# Editing a minibinder against a CarD-like/TRCF RNAP-interacting domain

The target is a CarD-like/TRCF RNAP-interacting domain-containing protein from a Vulcanimicrobiota bacterium: MSSMILEEGSKIFHSLHGLGTVESIEEKIVLGRPTRFTVSSFGDDGLKIMINLDRKDSMVRPVVETTEVPEIMQYLQSYELELPSKAPTRYTLNLNKLKTGDVFSLCEVIKSLTALSTRRKLSPKDQTMLEKSRRHLAEELGYVYQSDPGEMEARIDQACRFGFN

The starting binder has 86 residues: EELTFEEIIILLIIVSFNLSEDDLIFAKRIGDILVLIFEDGDDVYVFIVDAEDGDIIEVSEYKASIADYEFHLDEDDGEVELKRVQ

Modelled complex:
């Protein structure tokens, strides 16, 4: 379902910036047309992003439901990874997964980069992607479960490493 | 003299967001998007614009002058990142 009801105080998830809070819904005239934007804040520094609500390719979704969290954690444990053959191809594949906004695609990025990290040093871009992605999921799941994001991050990492030798 | 499509979009954004032409510090098309960065006093605005229809996808606002941040544009994937300088 692509429709969501947004109001001040709603929590949302941005594909690249993670958990955010809707501060307002605003209308501006852009290109001669009224355009609705959510004004939302993200991260500890309070990054403000105005997101065009009239576009279908919006980079935001609602936070996941509490009942989905066990399925998400199971997916992190059980996801079988296929290694891309070339490093630039792997980075682009993972970035495209993040841009979908889908929580299971986010899990795939975290799992695959965690697995790769046990076998070789990640590039700086891949390392940053892993750290940000894991933190974003931990903040979302921690919010939904009303638990500490740091503890949730450890649980996510542990789930990803399940069965490694 | 005729304005390009991108120049028209830039002018409309300037008017719509009460900015000025002098605030524009970066403009580049990367694939299907146009990335525009404005610095207006202590605020930095990053516009992600659909390069084909000119519609704004999102606008990020950073508090602090660009001098307090390292600006990084990843031309391989179009990611724009501002990191606070310690």

The site centres on a target strand, K48 to N52, which pairs backbone to backbone with the binder's fourth strand. The binder's first helix lies against target K28 to L31, acidic binder residues meet target R55, and a binder loop reaches target L95.

All structures and outcomes here are computed, with no experiment behind them. Edits always refer to binder residues, and each design is compared with the baseline, the best design so far.

## D50E+E58A+E79D+E81V

Following D50E+E58A+E79D+E81V, the binder is predicted to bind much more weakly. In the third strand, E50 loses the salt bridge D50 makes with target R55, although binder E52 picks one up. In the pairing strand, A58 gives up the hydrogen bond to target H14 and only grazes target I49 and I51. The first helix also loses contacts, while positions 79 and 81 have few to lose. No single edit can be blamed, and the start remains the baseline.

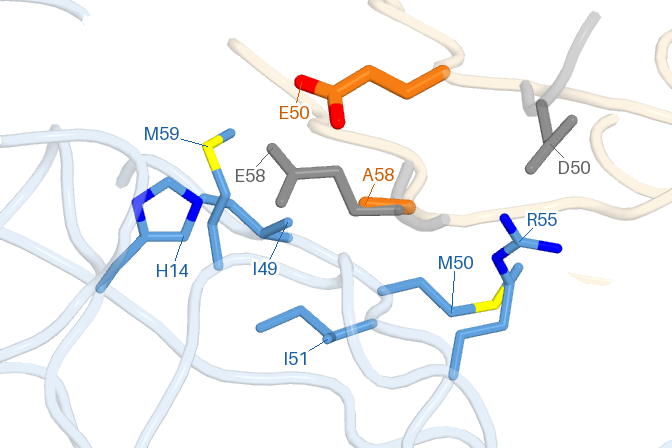
E58A and D50E near target H14, I49, I51 and R55, with old side chains gray, new ones orange and target residues blue. These views use one predicted model apiece and draw its polar contacts as dashes; the discussion ignores those that don't recur across predictions.

## F17Y+V59G

Think of F17Y+V59G as a large downgrade to predicted binding. The baseline's F17 rests against target K28 and M50, and V59 pairs with the M50 backbone. The variant has no reliable pose to inspect. Tyrosine's hydroxyl may fit poorly, or glycine may loosen the pairing strand. Neither edit is kept.

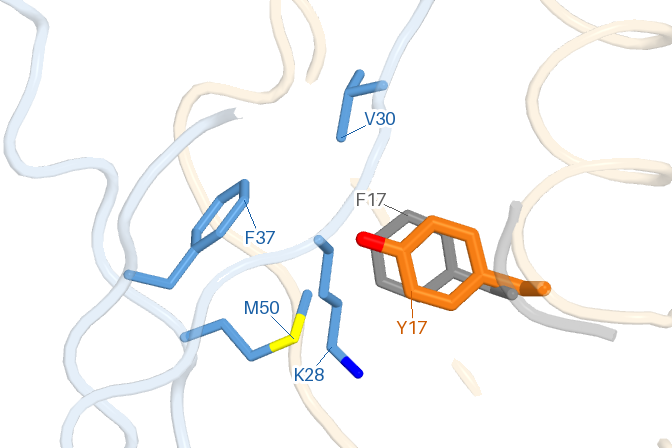
F17Y beside target K28, V30, F37 and M50.

## L12S+I57L

Carrying L12S+I57L, the binder forms a stronger predicted interaction than the baseline. In the first helix, S12 still touches target L31 and adds a hydrogen bond to its backbone, which a leucine side chain cannot make. L57 preserves the pairing with target N52 and packing on target R55. Binder F5 replaces I9 against L31, and binder D53 gains a backbone hydrogen bond to target R33. The added bonds may explain the gain, and this becomes the baseline.

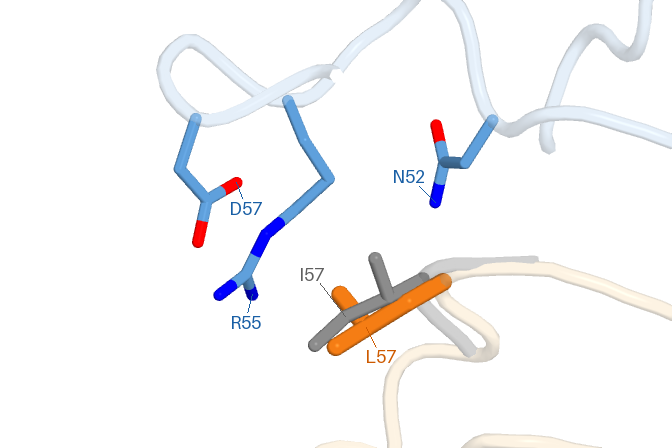
I57L beside target N52, R55 and D57.

## E58D+D74E

According to the prediction, E58D+D74E makes the binder far worse at holding the target. In the baseline, E58 reaches target H14, I49 and I51, and D74 forms a salt bridge with target K125. Both edits preserve charge and alter length, so reach may matter, but the variant's pose is too uncertain to tell. Both are dropped.

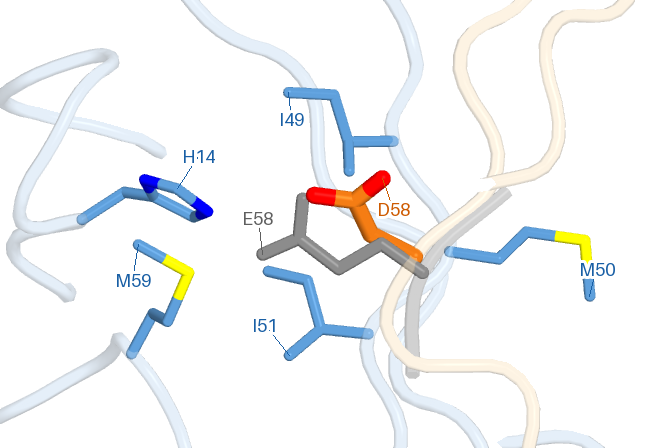
E58D near target H14, I49 and I51.

## I8F+F17L+E58D+D74G

Following I8F+F17L+E58D+D74G, predicted binding is much weaker. I8 only brushes target L31, but the other edits remove the ring against target M50, shorten the acid facing target H14 and delete the charge facing target K125. Again no dependable pose emerges. E58D recurs, making it a suspect, though position 74 changes both times too. The baseline stands.

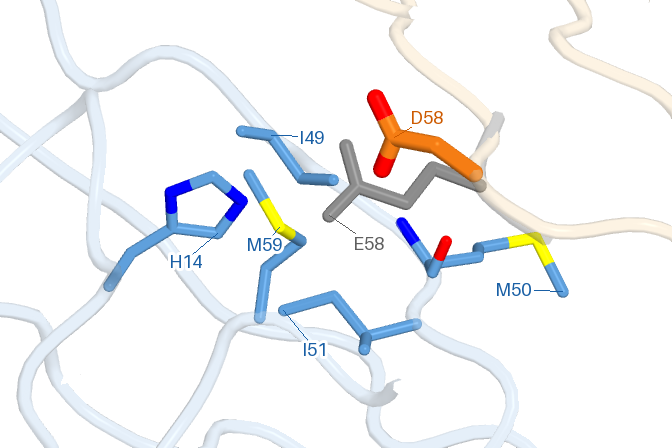
E58D, laid onto the baseline's pose, near target H14, I49 and I51.

## S16E+F71W

Think of S16E+F71W as an upgrade to predicted binding. Like serine, E16 hydrogen-bonds to the target I29 backbone, but its longer side chain also lies along target K28, I29 and V30. Position 71 has no lasting target contact with either ring. The extra packing is the likelier explanation, and both edits enter the baseline.

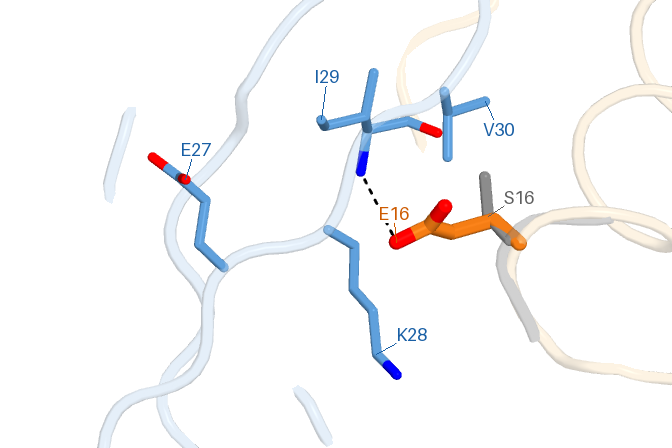
S16E beside target E27, K28, I29 and V30.

## N18G+Y45F+D53T+E58M

Carrying N18G+Y45F+D53T+E58M, the binder roughly matches the baseline in predicted binding. Positions 18 and 45 are off the interface. T53 keeps the backbone bond to target R33 but loses the salt bridge to target R55. M58 retains packing on target I49 while losing target H14 and I51. These losses apparently are tolerable in this combination. The baseline is unchanged.

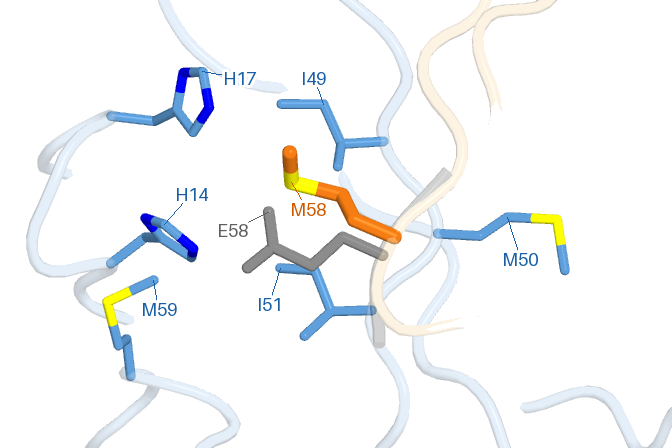
E58M near target H14, I49 and I51.

## D32K+D43N+S60L+D77H

According to the prediction, D32K+D43N+S60L+D77H makes the binder better at holding the target. In the pairing strand, L60 settles against the hydrophobic target I49, which serine only skims. In the loop, D77 packs on target L95 alone, whereas H77 covers target Y91, T92 and L95, hydrogen-bonds to T92 and makes a backbone bond to target K99. Histidine offers both a flat face and polar atoms, which plausibly suits this mixed surface. Positions 32 and 43 make no steady contact. All four edits are carried forward, sharing the credit.

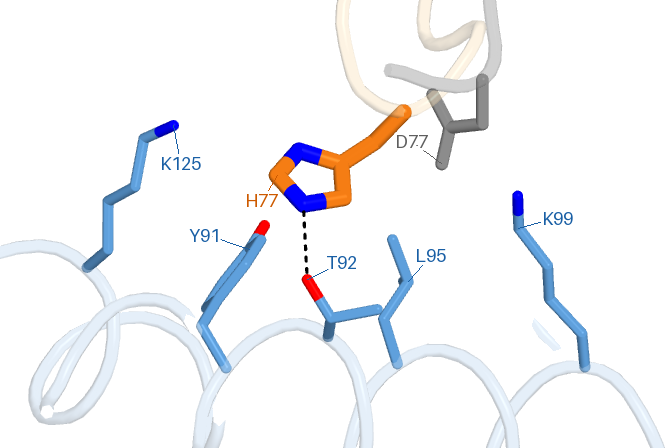
D77H beside target Y91, T92, L95 and K99.

## E16W+E79K

Following E16W+E79K, the binder is expected to bind more weakly. W16 packs only on target I29, losing glutamate's hydrogen bond and its contacts with target K28 and V30. K79 gains a hydrogen bond to target Y91, while binder E81 loses a salt bridge to target K132. A bulky ring may follow this strand less well than a flexible chain. The pair is discarded.

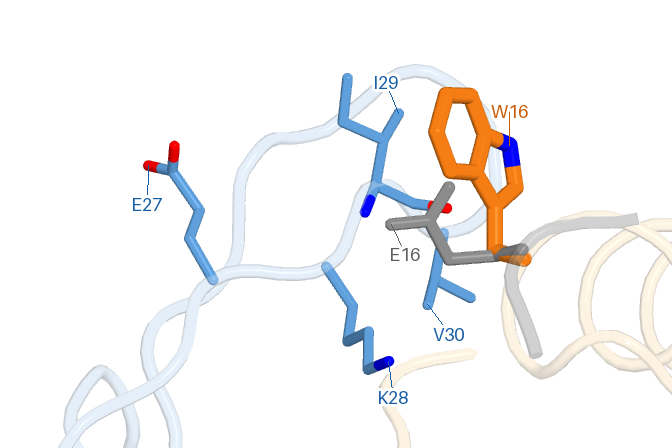
E16W beside target K28, I29 and V30.

## F5M+E58N

Think of F5M+E58N as a downgrade to predicted binding. In the first helix, M5 scarcely reaches target L31, where phenylalanine packs. The shorter N58 keeps target I49 but loses target H14 and I51. M58 loses the same partners without a net cost, so those losses are an incomplete explanation. The baseline holds.

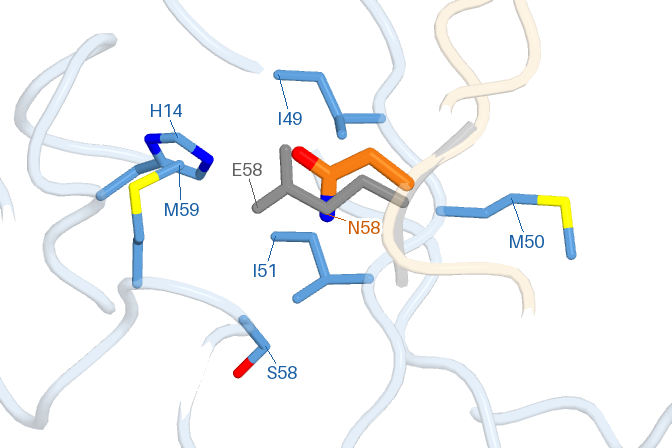
E58N near target H14, I49 and I51.

## E16D+E58K

Carrying E16D+E58K, the binder forms a weaker predicted interaction than the baseline. D16, one carbon shorter, loses the hydrogen bond to target I29 and most of its packing. K58 still lies on target I49 and I51 but bonds to target H17 instead of H14. Lost reach at 16 or reversed charge at 58 could be responsible, and neither edit stays.

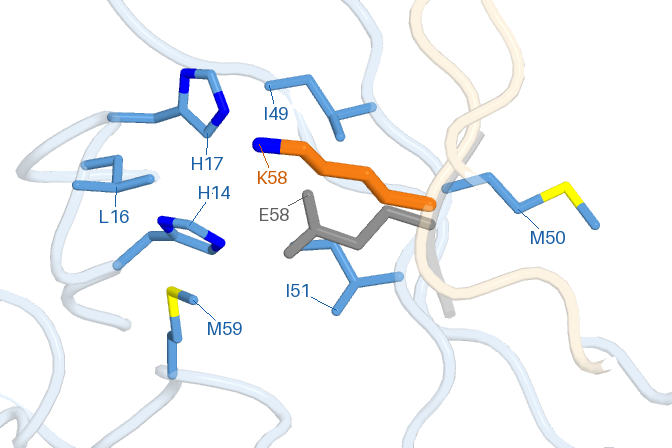
E58K near target H14, H17, I49 and I51.

## L19F+K63D+K83R+R84K

According to the prediction, L19F+K63D+K83R+R84K makes the binder better at holding the target. K63 sits close to the like charge of target K48, and D63 removes that pairing. In the last strand, K84 forms a salt bridge with target D45, where R84 has no steady contact. Binder Y69 also comes to rest on D45, although H77 loses its bond to target K99. Positions 19 and 83 stay off the interface. Better charge matching is a reasonable inference, and this is the new baseline.

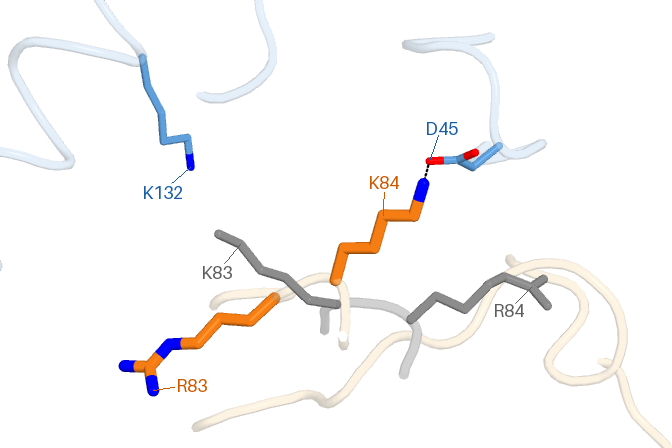
R84K and K83R with target D45 and K132.

## E61Q+K84R

Following E61Q+K84R, predicted binding is about as strong as before. Q61 keeps the backbone pairing with target K48, which needs no side-chain charge. R84 keeps the salt bridge to target D45 and packs there as binder Y69 withdraws. Either basic residue seems to serve, so R84K alone probably does not explain the previous gain. The baseline stays.

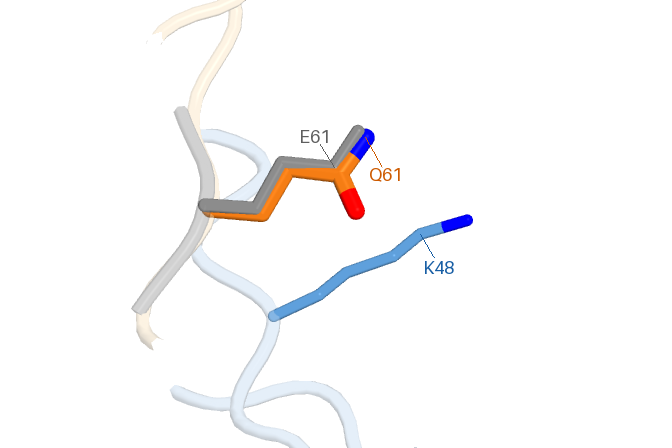
E61Q beside target K48.

## V15E+D53T

Think of V15E+D53T as neutral for predicted binding. Position 15 makes no steady target contact either way. T53 now loses both the bond to target R33 and the salt bridge to target R55. Binder D50 and D55 also engage R55, which may make this acid dispensable. Neither edit is adopted.

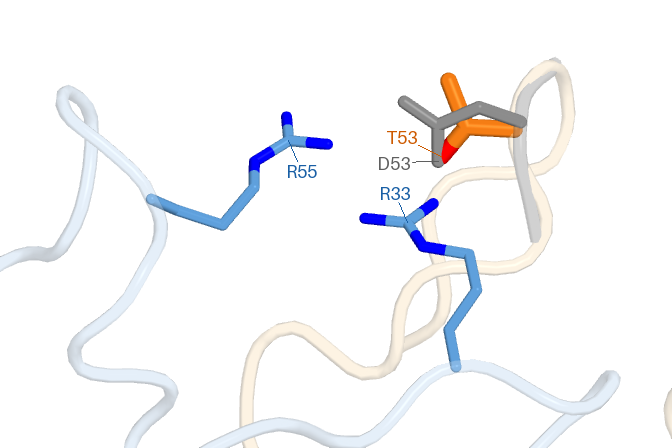
D53T near target R33 and R55.

## E16Q+E58Q

Carrying E16Q+E58Q, the binder is predicted to interact more weakly than the baseline. The amides preserve the hydrogen bonds to target I29 and H14, yet Q16 loses packing on target V30, and Q58 loses it on target H14, I49 and I51. Keeping those bonds appears insufficient, with packing or charge also contributing. The baseline keeps both glutamates.

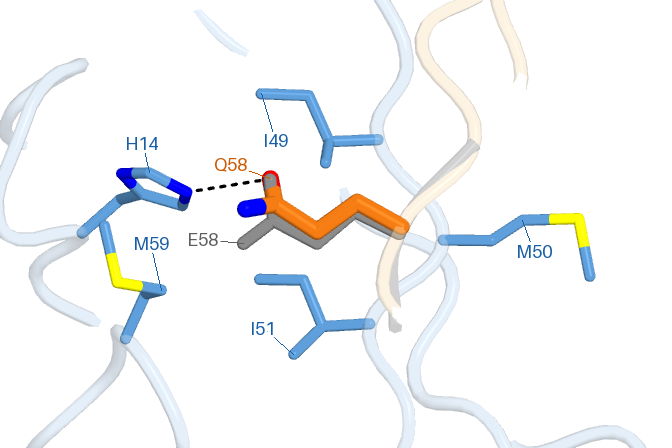
E58Q near target H14, I49 and I51.

## E16W+L60H+E61Q+E79W

According to the prediction, E16W+L60H+E61Q+E79W makes the binder much worse at holding the target. W16 bonds to target I29 this time but again misses target K28 and V30. H60 and Q61 retain their partners, target I49 and K48. W79 trades a salt bridge with target K99 for packing on target L16 and L95, and binder K84 loses target D45. The lost packing and salt bridges may add up. The design is set aside.

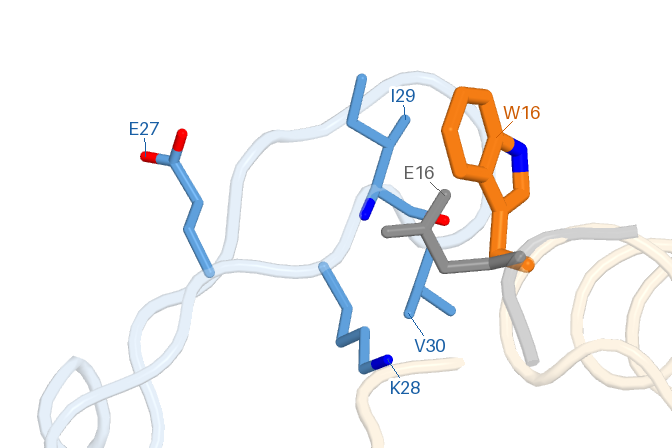
E16W with target E27, K28, I29 and V30.

## I10T+I13V

Following I10T+I13V, the binder is predicted to bind more weakly. Both edits shrink side chains in the first helix. V13 no longer reaches target V30, as I13 does. Position 10 has no steady target contact, but threonine could disturb the binder's own packing, so the cause remains open. Both isoleucines stay.

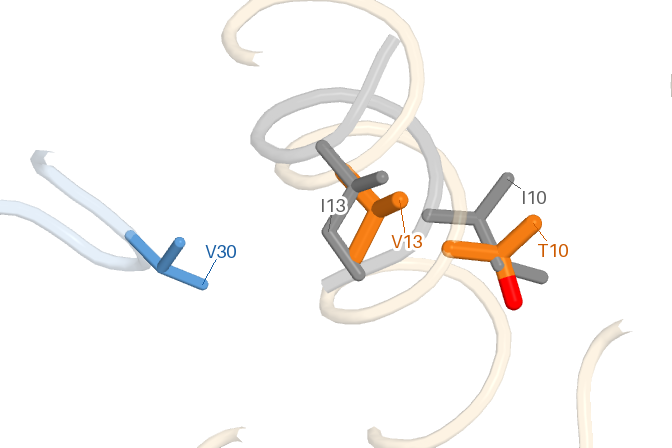
I13V and I10T with target V30.

## D23E+E61Q

Think of D23E+E61Q as making little difference to predicted binding. Loop position 23 stays clear of the target, and Q61 again preserves the pairing with target K48. Binder Y69 leaves target D45 without evident cost. The baseline is retained.

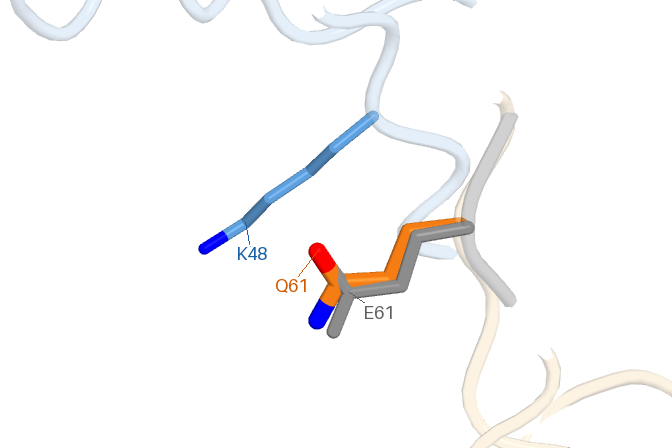
E61Q next to target K48.

## The final design

The best design is the baseline that accumulates L12S+I57L, S16E+F71W, D32K+D43N+S60L+D77H and L19F+K63D+K83R+R84K. It is predicted to bind far better than the start, with a confidently modelled interface.

Its sequence is: EELTFEEIIILSIIVEFNFSEDDLIFAKRIGKILVLIFEDGDNVYVFIVDAEDGDILEVLEYDASIADYEWHLDEDHGEVELRKVQ

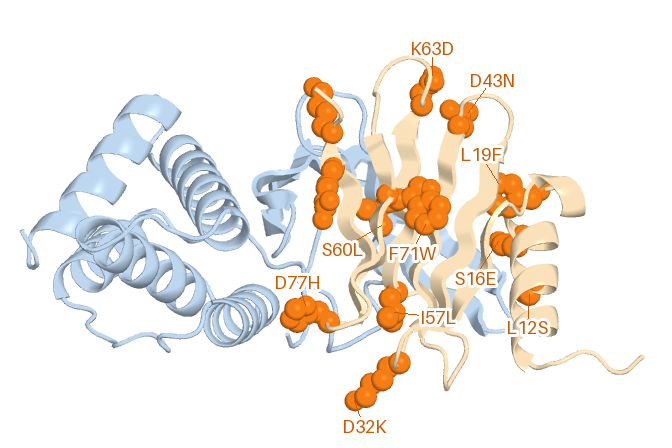
The final complex, with the target pale blue, the binder pale orange and side chains that differ from the start as orange spheres.

## What this target wants

Every design changes several residues, so individual preferences are inferences. The predictions favor an intact binder strand, with positions 57, 59 and 61 pairing with target N52, M50 and K48. Along it, they favor leucine at 60 against target I49 and glutamate at 58 against target H14, I49 and I51, although methionine at 58 is tolerated in one combination.

In the first helix, they favor hydrophobic F5, I13 and F17 against target L31, V30 and M50, with S12 and E16 bonding to the target backbone. Around the edges, they favor histidine at 77 on the target's Y91 to L95 patch, acids facing target R55 and K99, and lysine or arginine at 84 facing target D45. Positions 53 and 61 can give up their charge.

The predictions argue against designs that shorten residue 58, replace E16 with tryptophan, aspartate or glutamine, trim the helix's hydrophobic side chains, combine F17Y with glycine in the pairing strand, or place a positive charge at 63 beside target K48.